Nanobody variants against a large polyvalent protein-associated domain

The nanobody covers a mostly helical surface of its target, a bacterial large polyvalent protein-associated domain-containing protein. This surface and its adjoining loops mix aromatic, polar and charged side chains. All structures and outcomes here are model predictions, and experiments might show something different.

Target sequence: MNGMNKTEGMTVEEVMRRDKRFRYMLLARLQSDCEYYLGFGNRSTGRLWAGDEARQIEWMTRLYDGFPEDEKPRWLTREEIAEYANRMLVDR

Starting nanobody: QVQLQESGGGLVQAGGSLRLSCAASGYTSGIRIMAWYRQAPGKEREFVAAINIAGFTYYADSVKGRFTISRDNAKNTVYLQMNSLKPEDTAVYYCAAEERRLTSITPYWGQGTQVTVSS

Residues are numbered sequentially along each chain, with no antibody numbering scheme. Each candidate makes one edit to the binder and is compared with the template, the best design so far.

What does Phe56→Gln do in CDR2?

Result: Predicted affinity is far lower. The binder's Phe56 rests against target Ala28, Arg29 and Ser32, whereas the glutamine variant cannot be placed reliably. A flexible amide is probably a poor substitute for a broad ring on this stretch of helix.

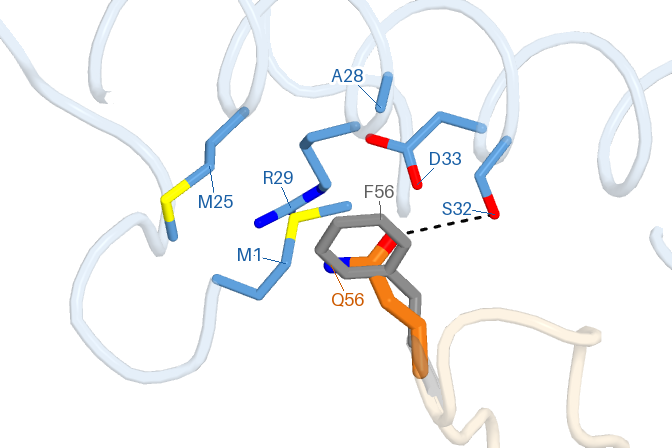
Phe56→Gln, with the old side chain in gray, the new one in orange and target residues, including Ala28, Arg29 and Ser32, in blue. The close-ups each come from a single predicted structure, whose polar contacts are dashed; the text follows the consensus of the predictions, so the two can differ.

How does Ala35→Val fare in CDR1?

Result: The edit is computed to be unfavorable. Both side chains touch target Phe40, but with valine the binder shifts. It gains some packing elsewhere, while its Asn52 stops packing against target Ser32, its Ala96 leaves target Phe40, and its Arg100 loses a salt bridge to target Glu80. The branched side chain may need more room than the site offers.

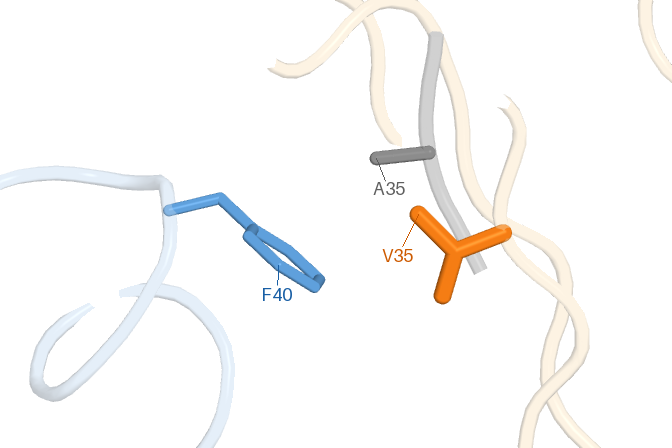
Ala35→Val beside target Phe40.

What follows from Arg101→Lys in CDR3?

Result: Predicted affinity is higher, and this candidate becomes the template. The binder's Arg101 has a backbone hydrogen bond to target Arg87, while lysine makes no lasting contact. Binder Arg100 also loses its salt bridge to target Glu80 and comes near the like charge of target Arg87. These contacts do not explain the gain.

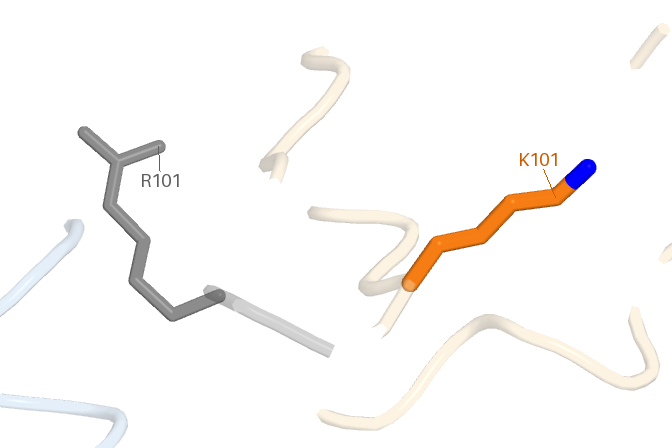
Arg101→Lys, with the old binder laid onto the new pose and no target residue near enough to draw.

What is the effect of Tyr58→Phe in CDR2?

Result: The candidate is far inferior by the score. The binder's Tyr58 hydrogen-bonds to target Ser32 and Asp33, including their backbone, and lies against target Asp33, Tyr36 and Arg47. Phenylalanine yields no dependable binding arrangement. Since it lacks only the hydroxyl, that group's hydrogen bonds are the likely missing support.

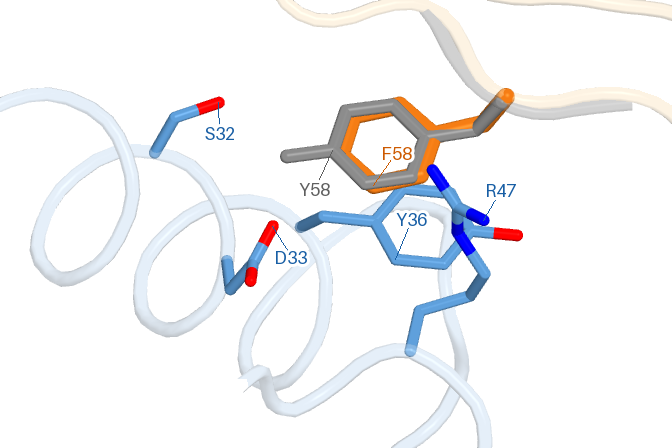
Tyr58→Phe laid onto the earlier pose, with target Ser32, Asp33, Tyr36 and Arg47.

How does Asn52→Ser in CDR2 compare?

Result: The edit is computed to be favorable and joins Lys101 in the template. Serine, like asparagine, touches target Ser32 and hydrogen-bonds to it, while binder Tyr58 gives up a bond to that residue but keeps the one to its backbone. The shorter side chain may make the same link with less crowding.

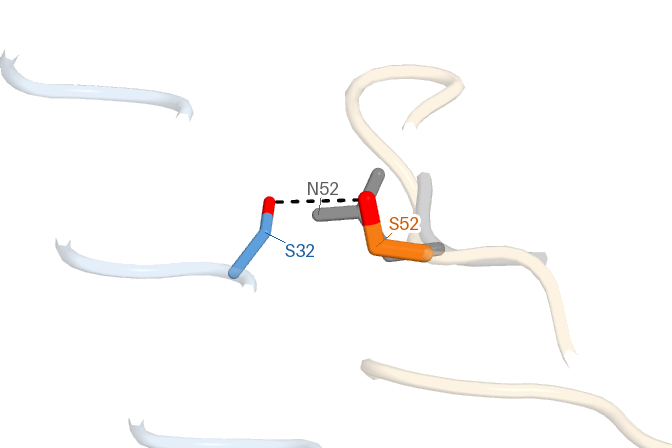
Asn52→Ser beside target Ser32.

What happens with Glu98→Gln in CDR3?

Result: Predicted affinity is about the same, so the template stays. Glutamate lies against target Gly39 and Phe40 and hydrogen-bonds to the latter's backbone. Glutamine keeps only the Phe40 packing. New contacts, from binder Leu102 to target Glu83 and binder Pro107 to target Phe40, may compensate.

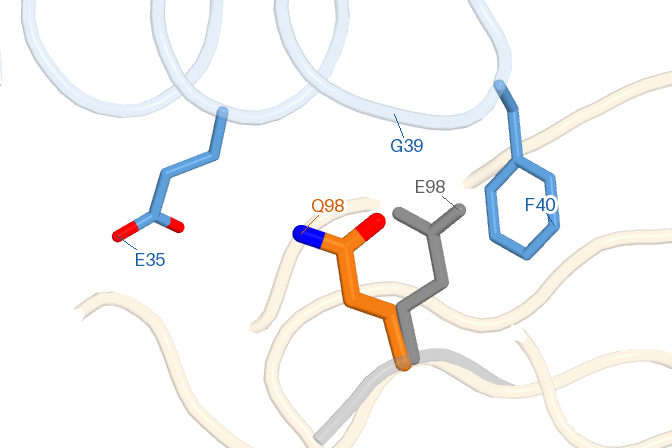
Glu98→Gln with target Glu35, Gly39 and Phe40.

What does Tyr58→Leu do?

Result: It is computed to be strongly unfavorable, and the binder has no reliable placement. Leucine is hydrophobic but offers neither a flat ring for target Tyr36 and Arg47 nor a hydroxyl for target Ser32 and Asp33, which probably accounts for the loss.

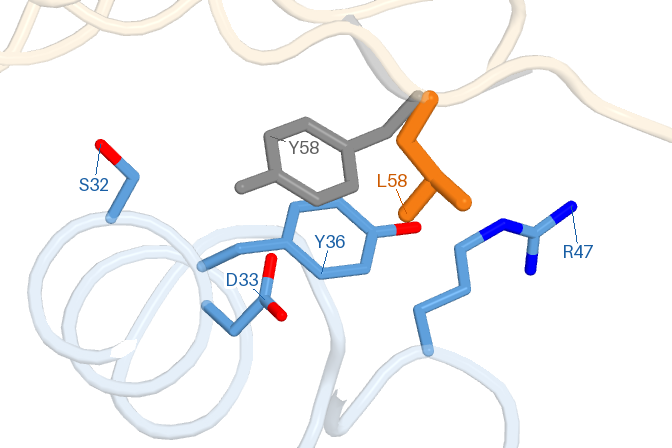
Tyr58→Leu laid onto the earlier pose, with target Ser32, Asp33, Tyr36 and Arg47.

How does Tyr58→His fare?

Result: Predicted affinity is much lower. Histidine still meets target Tyr36 and Arg47, but the hydrogen bonds to target Ser32 and Asp33 disappear, and binder Lys64 approaches the positive charge of target Arg47. The ring is polar, yet apparently too short to reach tyrosine's partners.

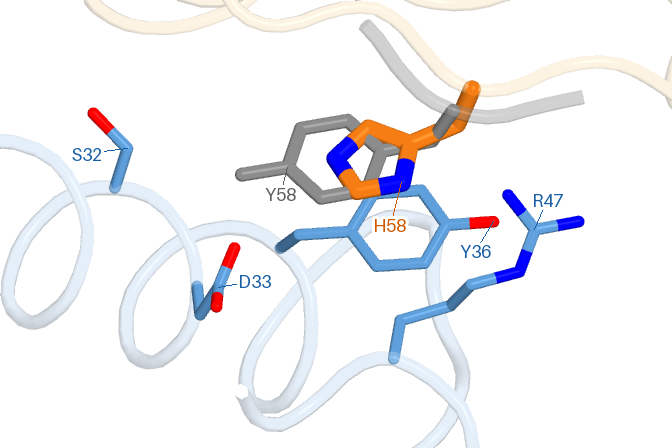
Tyr58→His among target Ser32, Asp33, Tyr36 and Arg47.

What comes of Tyr58→Ile?

Result: By the score, the candidate is far inferior. Its position on the target is uncertain, so no new contacts can be assigned. A branched hydrocarbon cannot supply tyrosine's side-chain hydrogen bonds, a plausible cause.

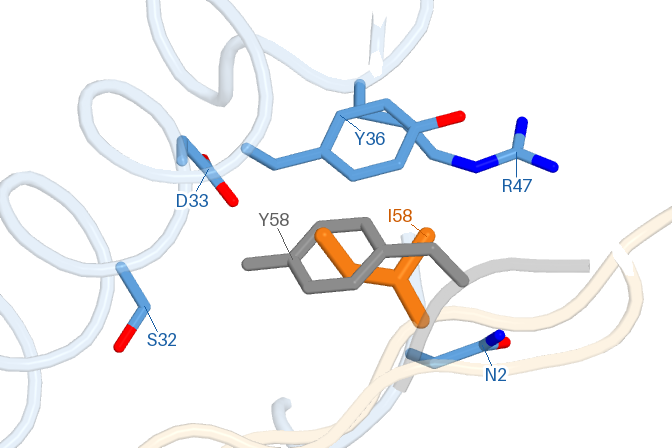
Tyr58→Ile with target Asn2, Ser32, Asp33, Tyr36 and Arg47.

What is the effect of Ile33→Met in CDR1?

Result: This candidate is superior by the score, and Met33 enters the template. Isoleucine touches target Tyr36 and Phe40. Methionine keeps both and also reaches target Glu35, while binder Leu102 gains contact with target Glu83. The longer, unbranched chain probably follows the surface around the two rings more closely.

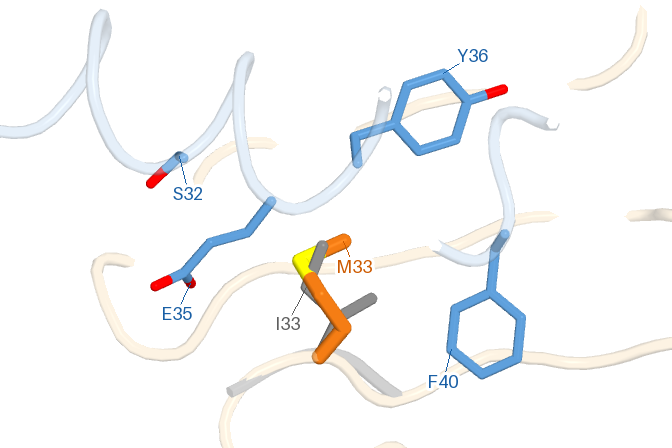
Ile33→Met with target Ser32, Glu35, Tyr36 and Phe40.

How does Ala97→Gly in CDR3 compare?

Result: The edit is computed to be neutral and is not kept. Either residue only grazes target Phe40, so the methyl group seems to contribute little. Binder Phe56 picks up a contact with target Met25 without evident benefit.

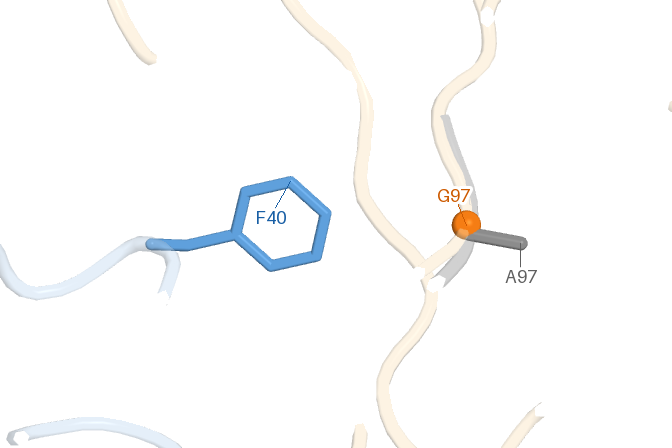
Ala97→Gly near target Phe40.

What happens with Met34→Leu in CDR1?

Result: Predicted affinity is essentially unchanged, and the template keeps methionine. Both residues have only marginal contact with target Phe40, so this hydrophobic exchange leaves the interface much as it is.

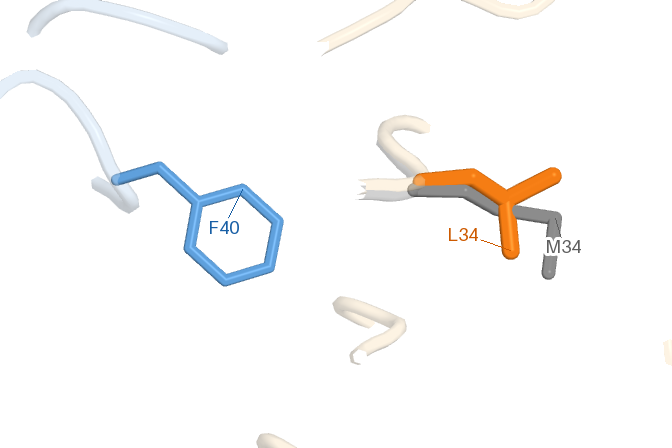
Met34→Leu near target Phe40.

What does Met34→Tyr do?

Result: The candidate is about level by the score and is set aside. Despite its bulk, tyrosine just brushes target Phe40, as methionine does. Framework residue Phe47 of the binder gains contact with that ring, with no clear payoff.

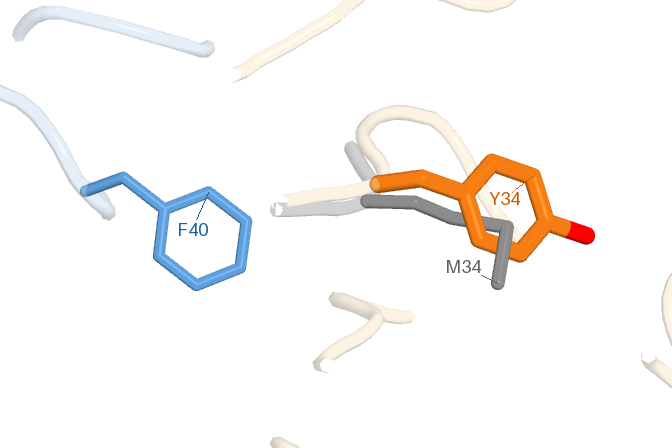
Met34→Tyr near target Phe40.

What follows from Thr57→Asp in CDR2?

Result: Predicted affinity hardly moves, and threonine stays. Both residues hydrogen-bond to target Arg47 through their backbone, which may be why the side chain matters little. The added negative charge forms no salt bridge.

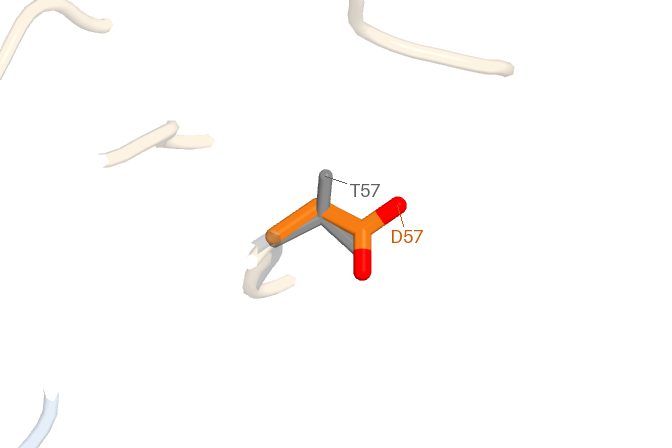
Thr57→Asp, with no target residue near enough to draw.

How does Thr103→Ser fare in CDR3?

Result: It is computed to be neutral, leaving the template unchanged. The backbone hydrogen bond to target Arg87 persists and apparently has no need of threonine's methyl group.

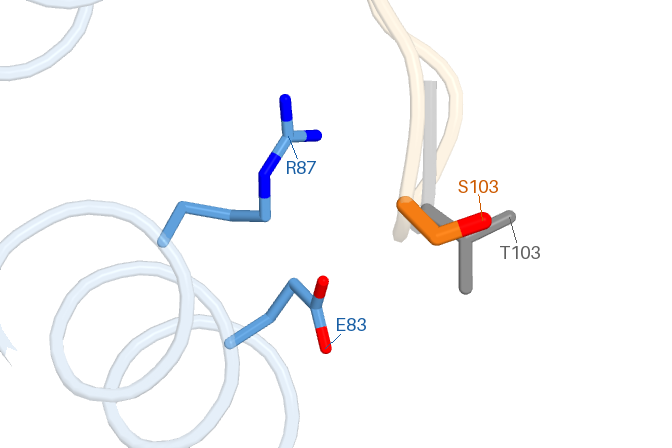
Thr103→Ser with target Glu83 and Arg87.

What comes of Met33→Arg in CDR1?

Result: The edit is computed to be highly unfavorable. Methionine lies across target Glu35, Tyr36 and Phe40, but arginine gives no trustworthy complex. Even with a glutamate nearby, partly burying a charge where isoleucine and methionine fit may cost too much.

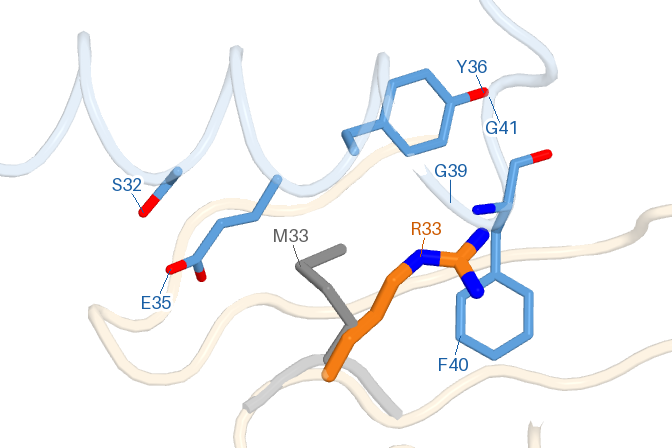
Met33→Arg laid onto the earlier pose, with target residues including Glu35, Tyr36 and Phe40.

What is the effect of Tyr58→Gln?

Result: Predicted affinity is far lower. Glutamine touches target Tyr36 and Arg47 and hydrogen-bonds to the latter, but loses the bonds to target Ser32 and Asp33. The backbone bond to target Arg47 passes from binder Thr57 to Tyr59, and binder Arg100 regains its salt bridge with target Glu80. These links evidently cannot replace tyrosine's.

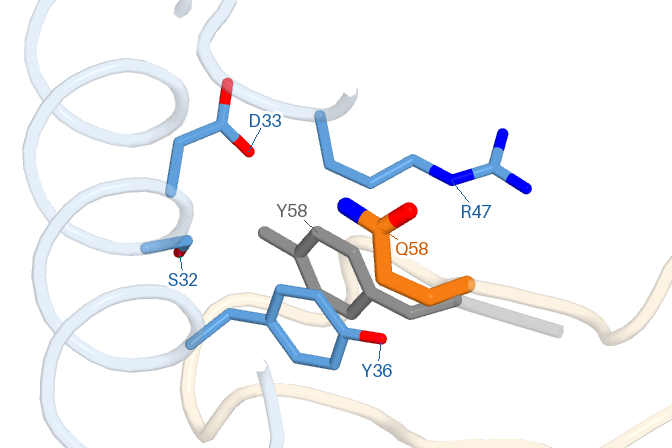
Tyr58→Gln among target Ser32, Asp33, Tyr36 and Arg47.

How does Ser52→Thr in CDR2 compare?

Result: It is inferior by the score. Threonine preserves the packing and hydrogen bond with target Ser32, but binder Arg32 no longer rests on target Glu35. Since asparagine also trails serine, space here may be tight.

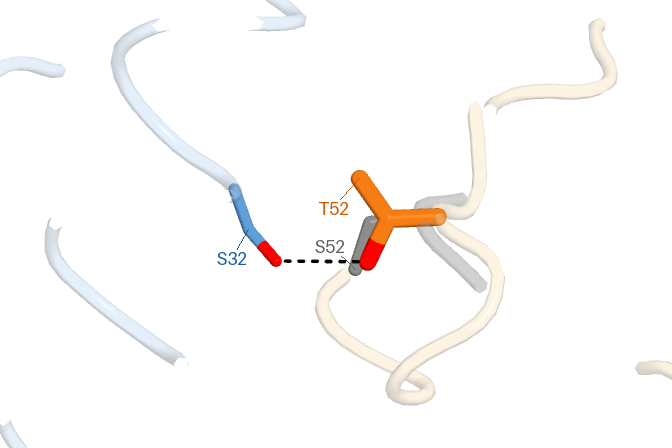
Ser52→Thr beside target Ser32.

What happens with Met34→Ser?

Result: Predicted affinity is similar, and the template stands. Serine, like methionine, scarcely meets target Phe40. With small, aliphatic and aromatic residues performing alike, this side chain probably plays little part in the interface.

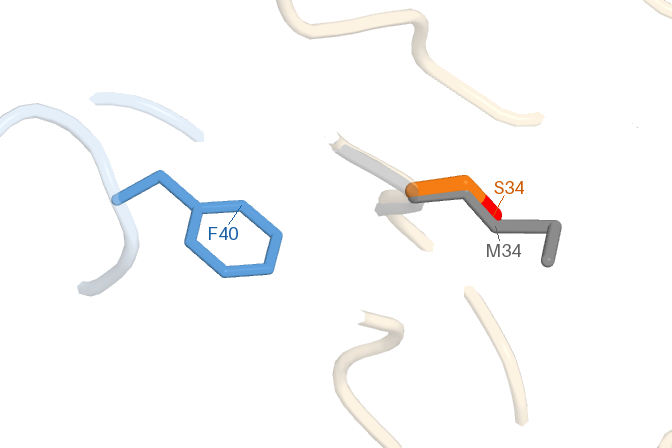
Met34→Ser near target Phe40.

The best design overall carries Ile33→Met, Asn52→Ser and Arg101→Lys. Its predicted affinity is far higher than that of the start, and its interface is modelled with confidence.

Final nanobody: QVQLQESGGGLVQAGGSLRLSCAASGYTSGIRMMAWYRQAPGKEREFVAAISIAGFTYYADSVKGRFTISRDNAKNTVYLQMNSLKPEDTAVYYCAAEERKLTSITPYWGQGTQVTVSS

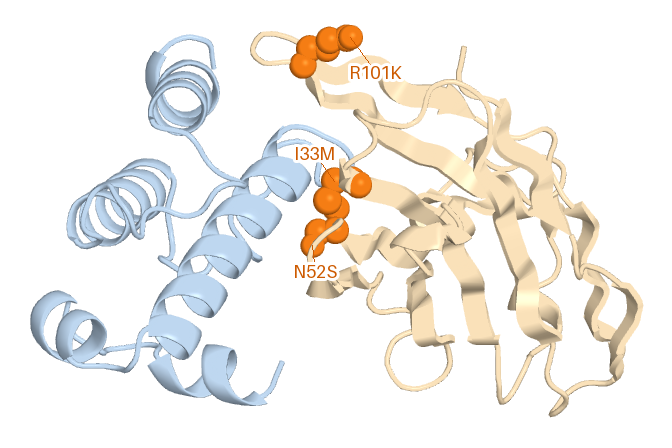
The whole final complex, with the target in pale blue, the binder in pale orange and the side chains from Ile33→Met, Asn52→Ser and Arg101→Lys as orange spheres.

The predictions favor a binder with two aromatic anchors in CDR2: Phe56 against target Ala28, Arg29 and Ser32, and Tyr58, which combines packing against target Tyr36 and Arg47 with hydrogen bonds to target Ser32 and Asp33. Around them, the binder does best with a flexible, nonpolar methionine at 33, a small alanine at 35 facing target Phe40, and a compact, hydrogen-bonding serine at 52. Lysine is preferred to arginine at 101, for unclear reasons.

Binder positions 34, 57, 97, 98 and 103 tolerate the edits tried. The predictions argue against extra bulk at 35 or 52, and most strongly against arginine at 33, glutamine at 56 and any tested replacement of Tyr58, even one that removes only its hydroxyl.